# Shaping a minibinder against a DUF4286 family protein

A loop tyrosine, able both to hydrogen-bond and to offer a ring for packing, marks this site on the target, a DUF4286 family protein from Pseudomonadota.

Target sequence: MSRYSLVVLLNAAEGRDEELNDWWTNTHIPDVLQIPGFISAQRHRLAEIQRDGAGREWKYLTIYQVDTDDVQNLFDELKRRAGTAQMRSTDSYAPGGQVHLFESVSPLIFPTEGLPNGETFI

Starting 66-residue minibinder: SELRRLARRLAANELTLEEREILDPYFDQFLEDYEAENPGVKVDQYDPIELMNEFKKYFVAYLEQQ

Modelled complex:
């Protein structure tokens, strides 16, 4: 499999959540998705209810779906475009966020064919 | 004047990729200075946008000294 998920965890700079959310959704994601290999993106906020003992360090999560034969080139494009008109930047997030690339090891998995109505998800 | 023009375009998110390459020597010097002034920081582990945001501050200061 050559599909990946790029996982980004960030917090807003103090008091700047609205600015970060607007930029990330309306400016950054469109710019990132112009890079060949990025398929889609979805933004998330840490849910209020968590299991006991869950860490709460990261308030915002973005997951990009990626399909590329050249991961290094994809990372090189991100580096090359940062702060240019091709990938417009912000200073509304706190430093020290996390960026991780995960390689997919299965397709999307749905309930099995044993569903009461016999439907199959493919 | 050309560097000041590029700094304005960088601040406005208007810098082209070709213009970004003109700044490469200044960005490289910034990375060296940043690591020297921040013991324990490894810039190759930083998010590129975070580094660019720090470079913008550095470059403005550089131009004010010219």
């Amino acid at each position: 499999m050559s599909r990946y998920s790029l996982v980004v965890l960030l917090n807003a700079a103090e008091g700047r959540d609205e600015e970060l959310n607007d930029w990330w959704t309306n400016t950054h994601i469109p710019d990132v998705l112009q890079i060949p290999g990025f398929i889609s993106a979805q933004r998330h906020r840490l849910a209020e209810i968590q299991r006991d003992g869950a860490g709460r360090e990261w308030k915002y999560l973005t997951i990009y779906q990626v399909d590329t034969d050249d991961v290094q080139n994809l990372f090189d494009e991100l580096k090359r475009r940062a702060g240019t008109a091709q990938m417009r930047s912000t200073d509304s997030y706190a430093p020290g966020g996390q960026v991780h690339l995960f390689e997919s090891v299965s397709p999307l998995i749905f309930p099995t064919e044993g569903l009461p109505n016999g439907e199959t998800f493919i | 004047s050309e560097l000041r023009r590029l700094a304005r375009r960088l601040a406005a998110n208007e810098l082209t990729l070709e213009e970004r390459e003109i700044l490469d020597p200044y960005f490289d010097q910034f990375l060296e200075d940043y690591e020297a002034e921040n013991p324990g920081v490894k810039v190759d582990q930083y998010d590129p946008i975070e580094l660019m945001n720090e470079f913008k501050k550095y470059f403005v200061a550089y131009l004010e000294q010219q």

All structures and outcomes here are computed predictions, unconfirmed by experiment.

Initially, binder Asp47, Ile49 and Glu50 meet that tyrosine, Tyr93, while binder Leu17 lies against target Arg80, Arg81, Thr84 and Gln86. Each candidate applies swaps to the binder that is the running best.

## 1. Positions 20, 48, 49 and 52

What follows from p.Arg20Gln, p.Pro48Asp, p.Ile49Asn and p.Met52Val? The candidate underperforms in silico and cannot be placed reliably. Binder Ile49, in helix 3, normally nestles against target Trp23, Met87 and Tyr93, surroundings that probably suit a polar amide poorly.

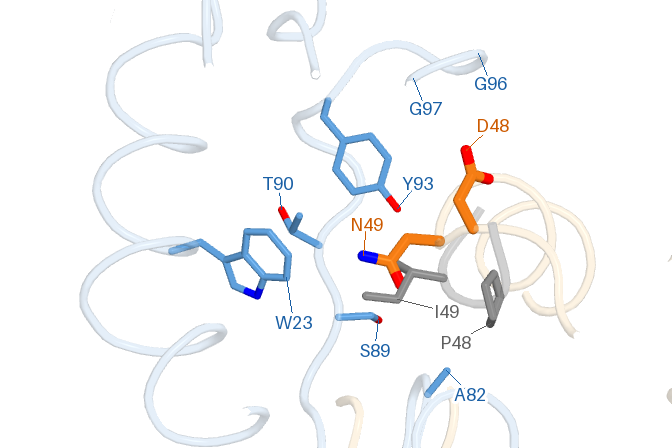
Swaps p.Ile49Asn and p.Pro48Asp are overlaid on the earlier pose near target Trp23 and Tyr93, with old side chains gray, new ones orange and target residues blue. The close-ups each come from a single predicted structure, whose polar contacts are dashed; the discussion ignores those that don't recur across predictions.

## 2. Positions 15 and 49

How do p.Leu15Arg and p.Ile49Val fare? The calculation disfavors them, leaving the pose uncertain. Valine may underfill isoleucine's space, or arginine may disturb the binder loop whose backbone bonds to target Ala85.

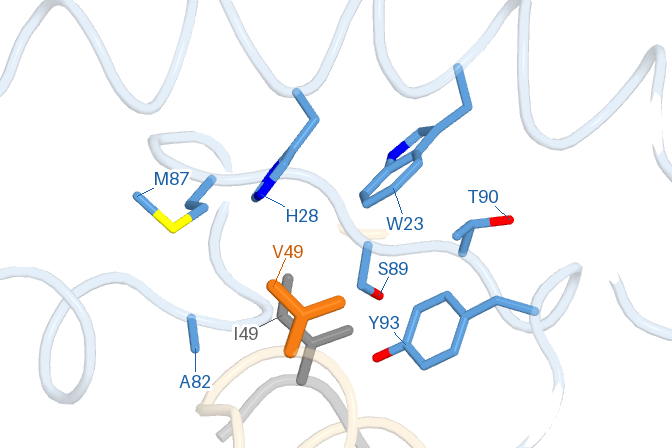
Swap p.Ile49Val appears with target Trp23, His28 and Met87.

## 3. Positions 10, 14, 15 and 20

What about p.Leu10Gln, p.Glu14Tyr, p.Leu15Lys and p.Arg20Thr? The set is predicted to be damaging. The original residues line target Gly83 to Ala85, some only loosely, but without a dependable new pose the cause stays open.

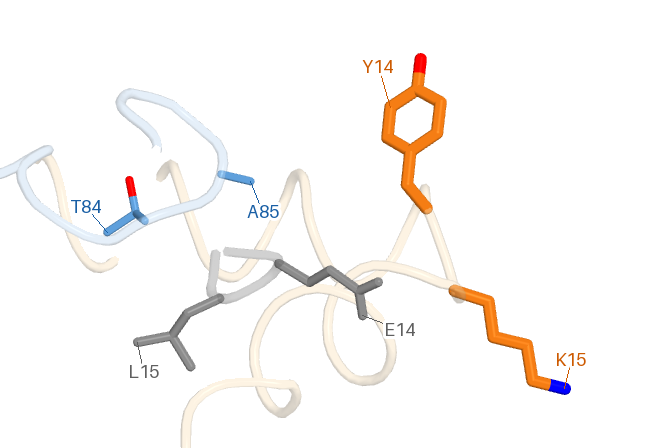
Swaps p.Leu15Lys and p.Glu14Tyr are overlaid on the earlier pose beside target Thr84 and Ala85.

## 4. Positions 14 and 17

Do p.Glu14Ile and p.Leu17Gln help or hurt? They underperform in silico, with no settled placement. Binder Leu17, in helix 2, plausibly covers the hydrocarbon stems of target Arg80 and Arg81, a job less suited to glutamine.

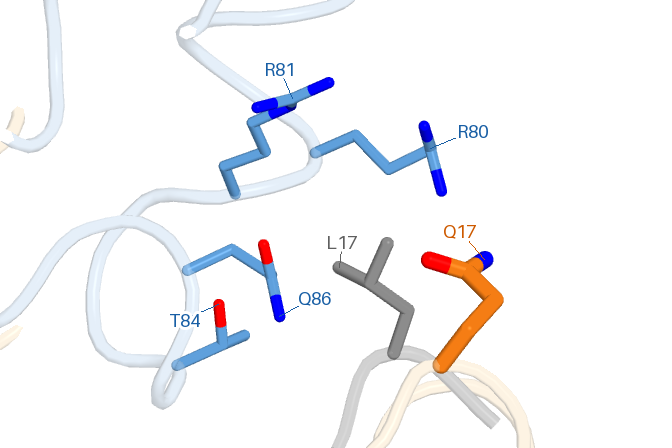
Swap p.Leu17Gln is overlaid on the earlier pose near target Arg80 and Arg81.

## 5. Positions 17, 48, 53 and 56

What happens when p.Leu17Asp, p.Pro48Arg, p.Asn53Lys and p.Lys56Val rearrange charges? The calculation disfavors the candidate and finds no trustworthy pose. Aspartate near target arginines may not repay replacing the leucine and the helix 3 residues that hydrogen-bond to target Thr90 and Ser89.

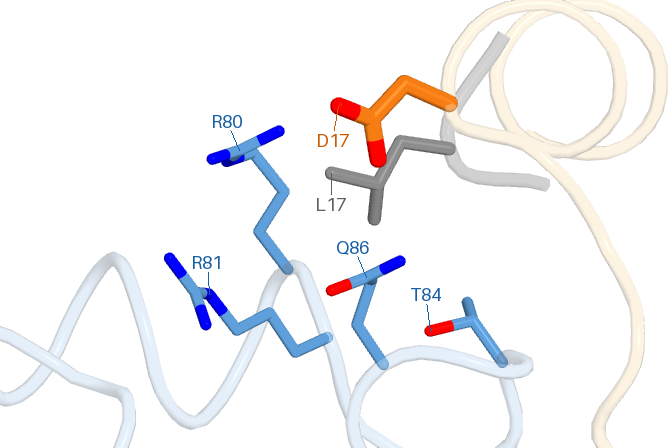
Swap p.Leu17Asp is overlaid on the earlier pose among target Arg80, Arg81 and Gln86.

## 6. Positions 10, 17, 49 and 50

Where do p.Leu10Ala, p.Leu17Ser, p.Ile49Leu and p.Glu50Lys lead? They are predicted to be damaging, so the start remains the running best. The pose is unresolved, though serine offers little packing surface and leucine may fit differently against target Trp23.

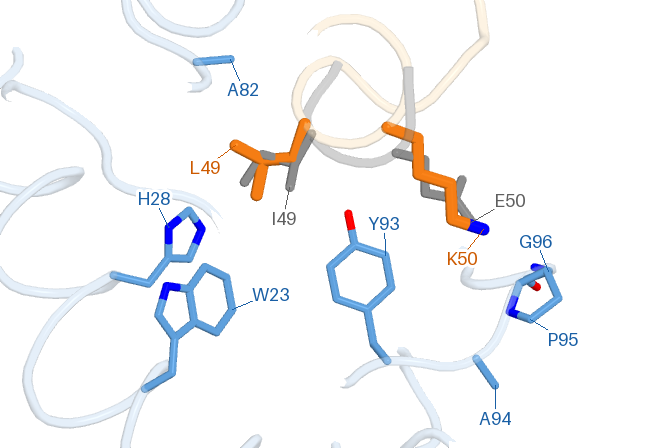
Swaps p.Ile49Leu and p.Glu50Lys appear with target Trp23, Tyr93 and Pro95.

## 7. Positions 47 and 50

What comes of p.Asp47Met and p.Glu50Phe? The pair is strongly favored by the calculation and carried forward.

Binder loop residue 47 trades a hydrogen bond to target Tyr93 for packing against target Val8, Leu78 and Val99. In helix 3, Phe50 gives up glutamate's bond to target Gly96, keeps its backbone bond to Tyr93, and reaches target Leu10, Trp23 and Trp24. Covering this nonpolar surface likely explains the gain, although neither swap is tested alone. Binder Arg20 and Asn53 also gain hydrogen bonds.

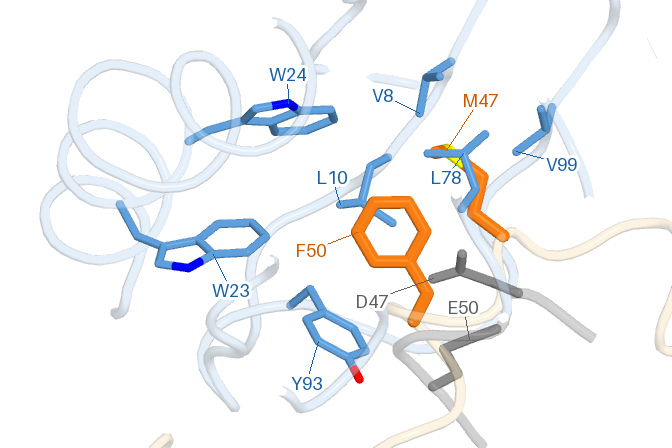
Swaps p.Glu50Phe and p.Asp47Met appear with target Val8, Trp23, Trp24 and Val99.

## 8. Positions 8, 13, 45 and 46

How does the design respond to p.Arg8Pro, p.Asn13Asp, p.Gln45Asn and p.Tyr46Met? It far outperforms the running best in silico and replaces it.

In the binder's loops, Asn45 forms a backbone hydrogen bond with target strand residue Val99, which glutamine only grazes. Asp13 keeps the bonds to target Ser89 and adds a backbone bond to Ala85, and its charge may complement target Arg88. Binder Met46 retains contact with target Gly96, while Pro8, in helix 1, makes no lasting contact and may be a passenger.

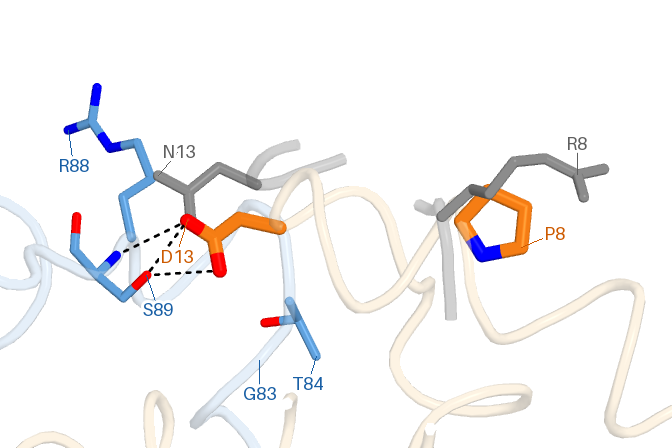
Swaps p.Asn13Asp and p.Arg8Pro are drawn with target Arg88 and Ser89.

## 9. Positions 20, 47, 51 and 52

What do p.Arg20Asn, p.Met47Pro, p.Leu51Ile and p.Met52Ile bring? They are predicted to be severely damaging. Binder Asn20 still bonds to the target backbone, but Pro47 loses target Leu6, Val8 and Leu78, suggesting that methionine's reach matters.

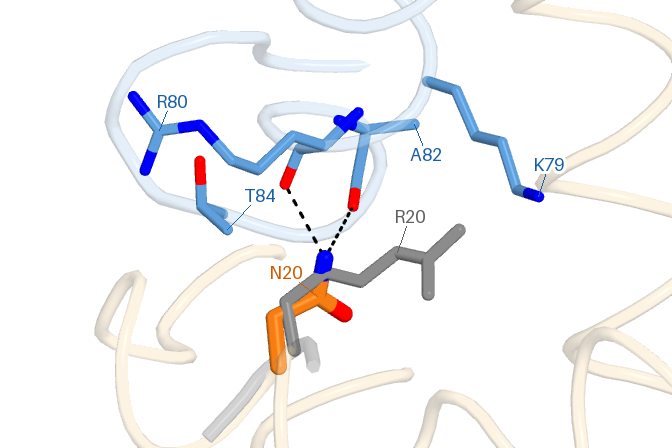
Swap p.Arg20Asn appears with target Lys79, Arg80 and Ala82.

## 10. Positions 17 and 46

How do p.Leu17Phe and p.Met46Gly compare? They underperform in silico. Binder Phe17 keeps leucine's partners, whereas Gly46 leaves target Gly96 and binder Asn45 loses its bond to target Val99. Glycine may loosen this loop.

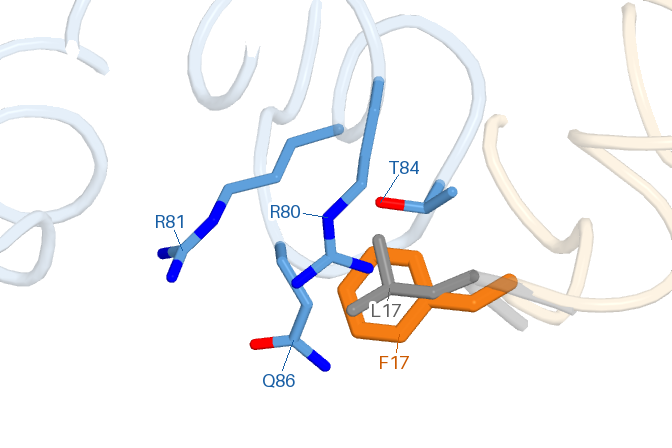
Swap p.Leu17Phe appears among target Arg80, Arg81, Thr84 and Gln86.

## 11. Positions 17, 20, 44 and 53

What results from p.Leu17Ile, p.Arg20Asp, p.Asp44Tyr and p.Asn53Leu? The calculation strongly disfavors them and cannot place the binder with confidence. Leucine cannot reproduce binder Asn53's hydrogen bonds to target Thr90 and Tyr93, and aspartate lacks arginine's donor groups; either could contribute.

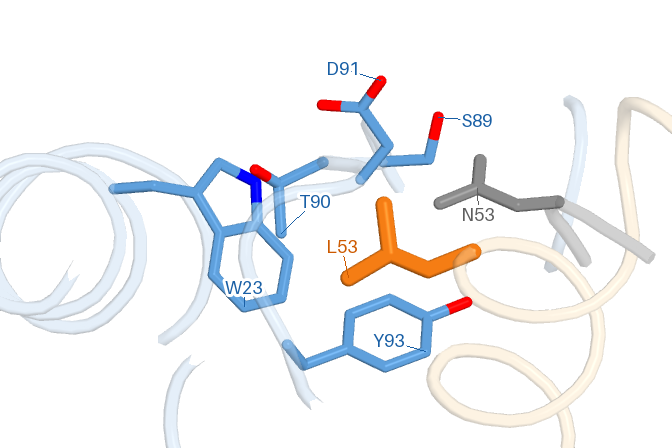
Swap p.Asn53Leu is overlaid on the earlier pose near target Thr90 and Tyr93.

## 12. Positions 15 and 17

What if p.Leu15Gln accompanies p.Leu17Val? The candidate underperforms sharply in silico. Binder Gln15 gains hydrogen bonds, but Val17 retains only target Arg80, so lost packing seems the likelier cause.

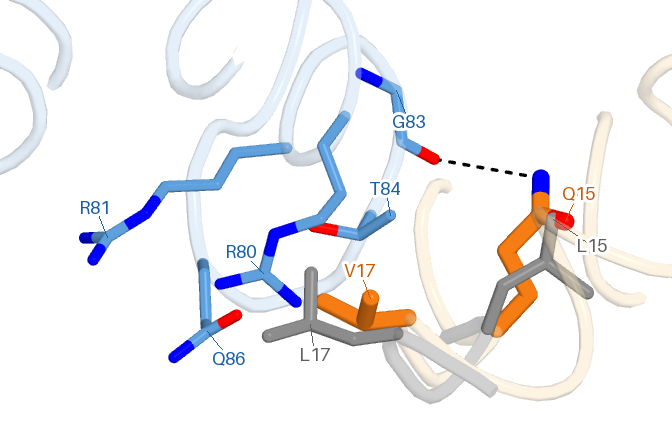
Swaps p.Leu17Val and p.Leu15Gln appear with target Arg80, Gly83 and Thr84.

## 13. Positions 20, 27, 48 and 56

How do p.Arg20Ile, p.Phe27Gly, p.Pro48Val and p.Lys56Glu play out? They are predicted to be highly damaging, and no reliable pose emerges. Binder Arg20, Phe27 and Pro48 all engage target Lys79, so that cluster may unravel. Glycine could also destabilize helix 2.

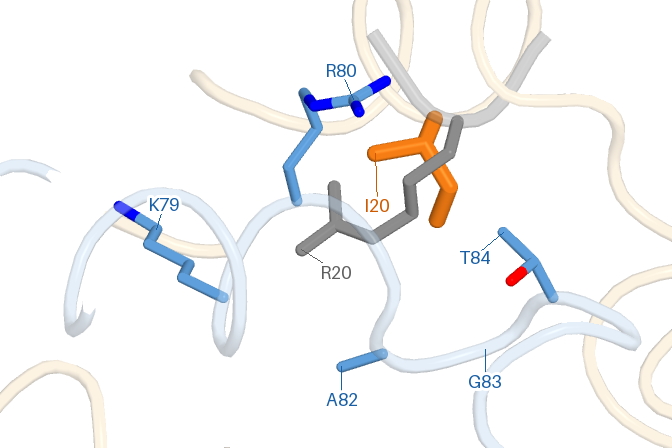
Swap p.Arg20Ile is drawn with target Lys79, Ala82 and Thr84.

## 14. Positions 13, 14, 27 and 28

What is the effect of p.Asp13Asn, p.Glu14Arg, p.Phe27Leu and p.Asp28Gln? The set is heavily disfavored by the calculation. Target Lys79 loses binder Phe27's packing and Asp28's salt bridge, while binder residue 13 leaves target Arg88 and Ser89 for neighboring residues. Either region could be responsible.

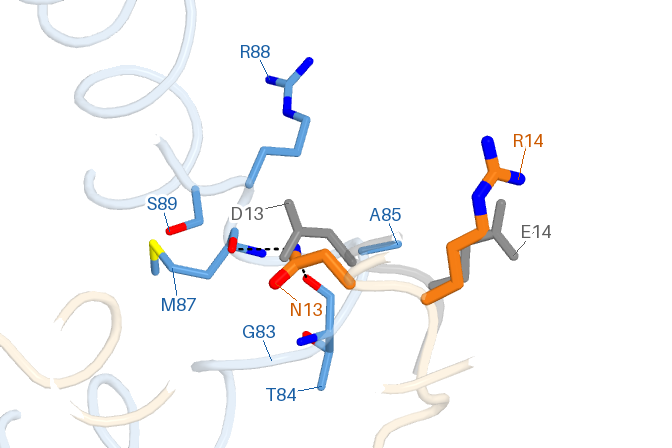
Swaps p.Asp13Asn and p.Glu14Arg appear with target Ala85, Arg88 and Ser89.

## 15. Positions 14, 20, 31 and 48

Where do p.Glu14Ser, p.Arg20Glu, p.Leu31Gln and p.Pro48Phe take the design? It underperforms by a wide margin in silico. Binder Phe48 adds contact with target Phe75 and Leu78, but the binder shifts and Glu20 disengages. Extra hydrophobic contact apparently fails to offset the lost hydrogen bonds.

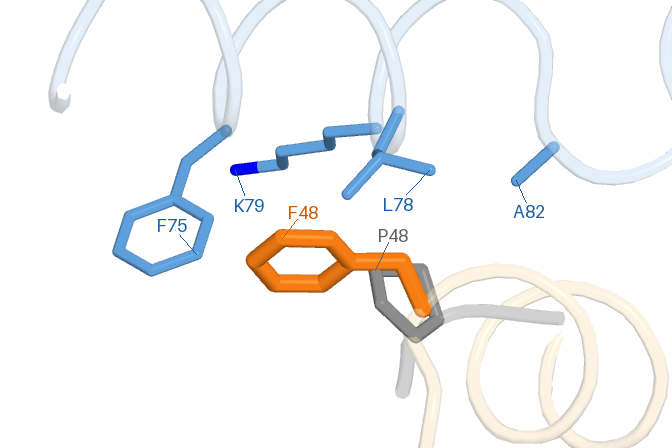
Swap p.Pro48Phe appears beside target Phe75, Leu78 and Lys79.

## 16. Positions 28 and 45

What changes with p.Asp28Thr and p.Asn45Asp? The pair is disfavored by the calculation. The salt bridge to target Lys79 and the backbone bond to target Val99 both disappear, and either loss may matter.

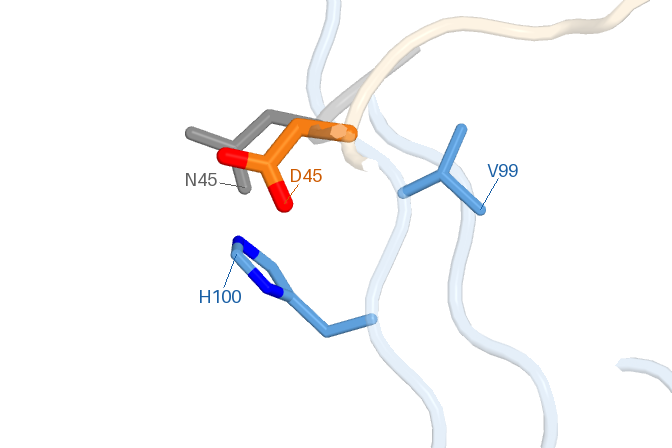
Swap p.Asn45Asp is drawn with target Val99 and His100.

## 17. Positions 17 and 53

How do p.Leu17Ile and p.Asn53His turn out? They are predicted to be damaging. Binder Ile17 misses target Thr84, and His53 still touches target Asp91 but drops the bonds to Thr90 and Tyr93. Similar chemistry seems insufficient when the shape differs.

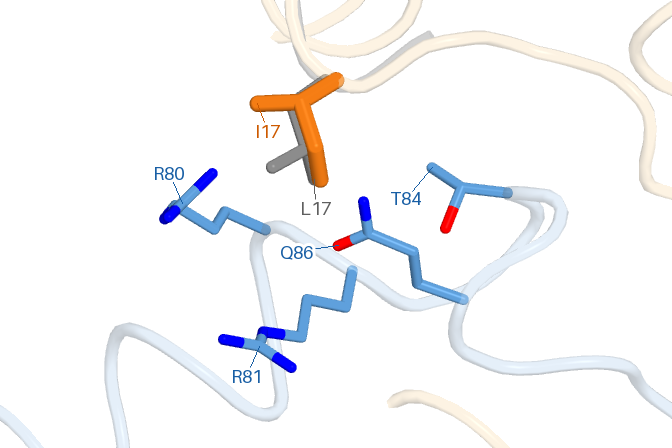
Swap p.Leu17Ile appears with target Arg80, Arg81, Thr84 and Gln86.

## What this target wants

Candidate 8 is the overall best, far outperforming the start in silico with a confidently modelled interface. It carries p.Arg8Pro, p.Asn13Asp, p.Gln45Asn, p.Tyr46Met, p.Asp47Met and p.Glu50Phe.

Final sequence: SELRRLAPRLAADELTLEEREILDPYFDQFLEDYEAENPGVKVDNMMPIFLMNEFKKYFVAYLEQQ

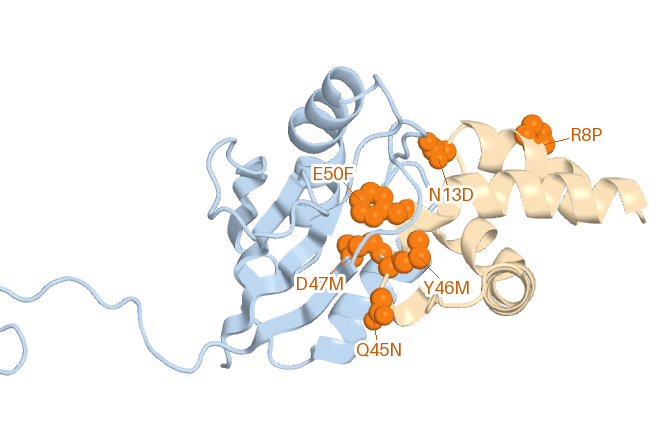
The final complex shows the target in pale blue, the binder in pale orange and the changed side chains as orange spheres.

The predictions favor a hydrophobic center on the binder: a long Met47 reaching the target's strands, Ile49 against target Trp23 and Met87, and an aromatic Phe50 among target Trp23, Trp24 and Tyr93. They also favor binder Leu17 against the target's arginines, and binder Phe27 and Pro48 against target Lys79.

Around this packing, they favor specific polar partners: binder Asp13 with target Ser89, binder Arg20 with the target backbone, binder Asp28 with target Lys79, binder Asn45's backbone with target Val99, and binder Asn53 with target Thr90 and Tyr93.

They disfavor candidates that shorten Met47, remove those polar links, put glycine at binder positions 27 or 46, or replace Leu17 or Ile49, even with close relatives. Because every candidate combines swaps, each single-position preference remains an inference.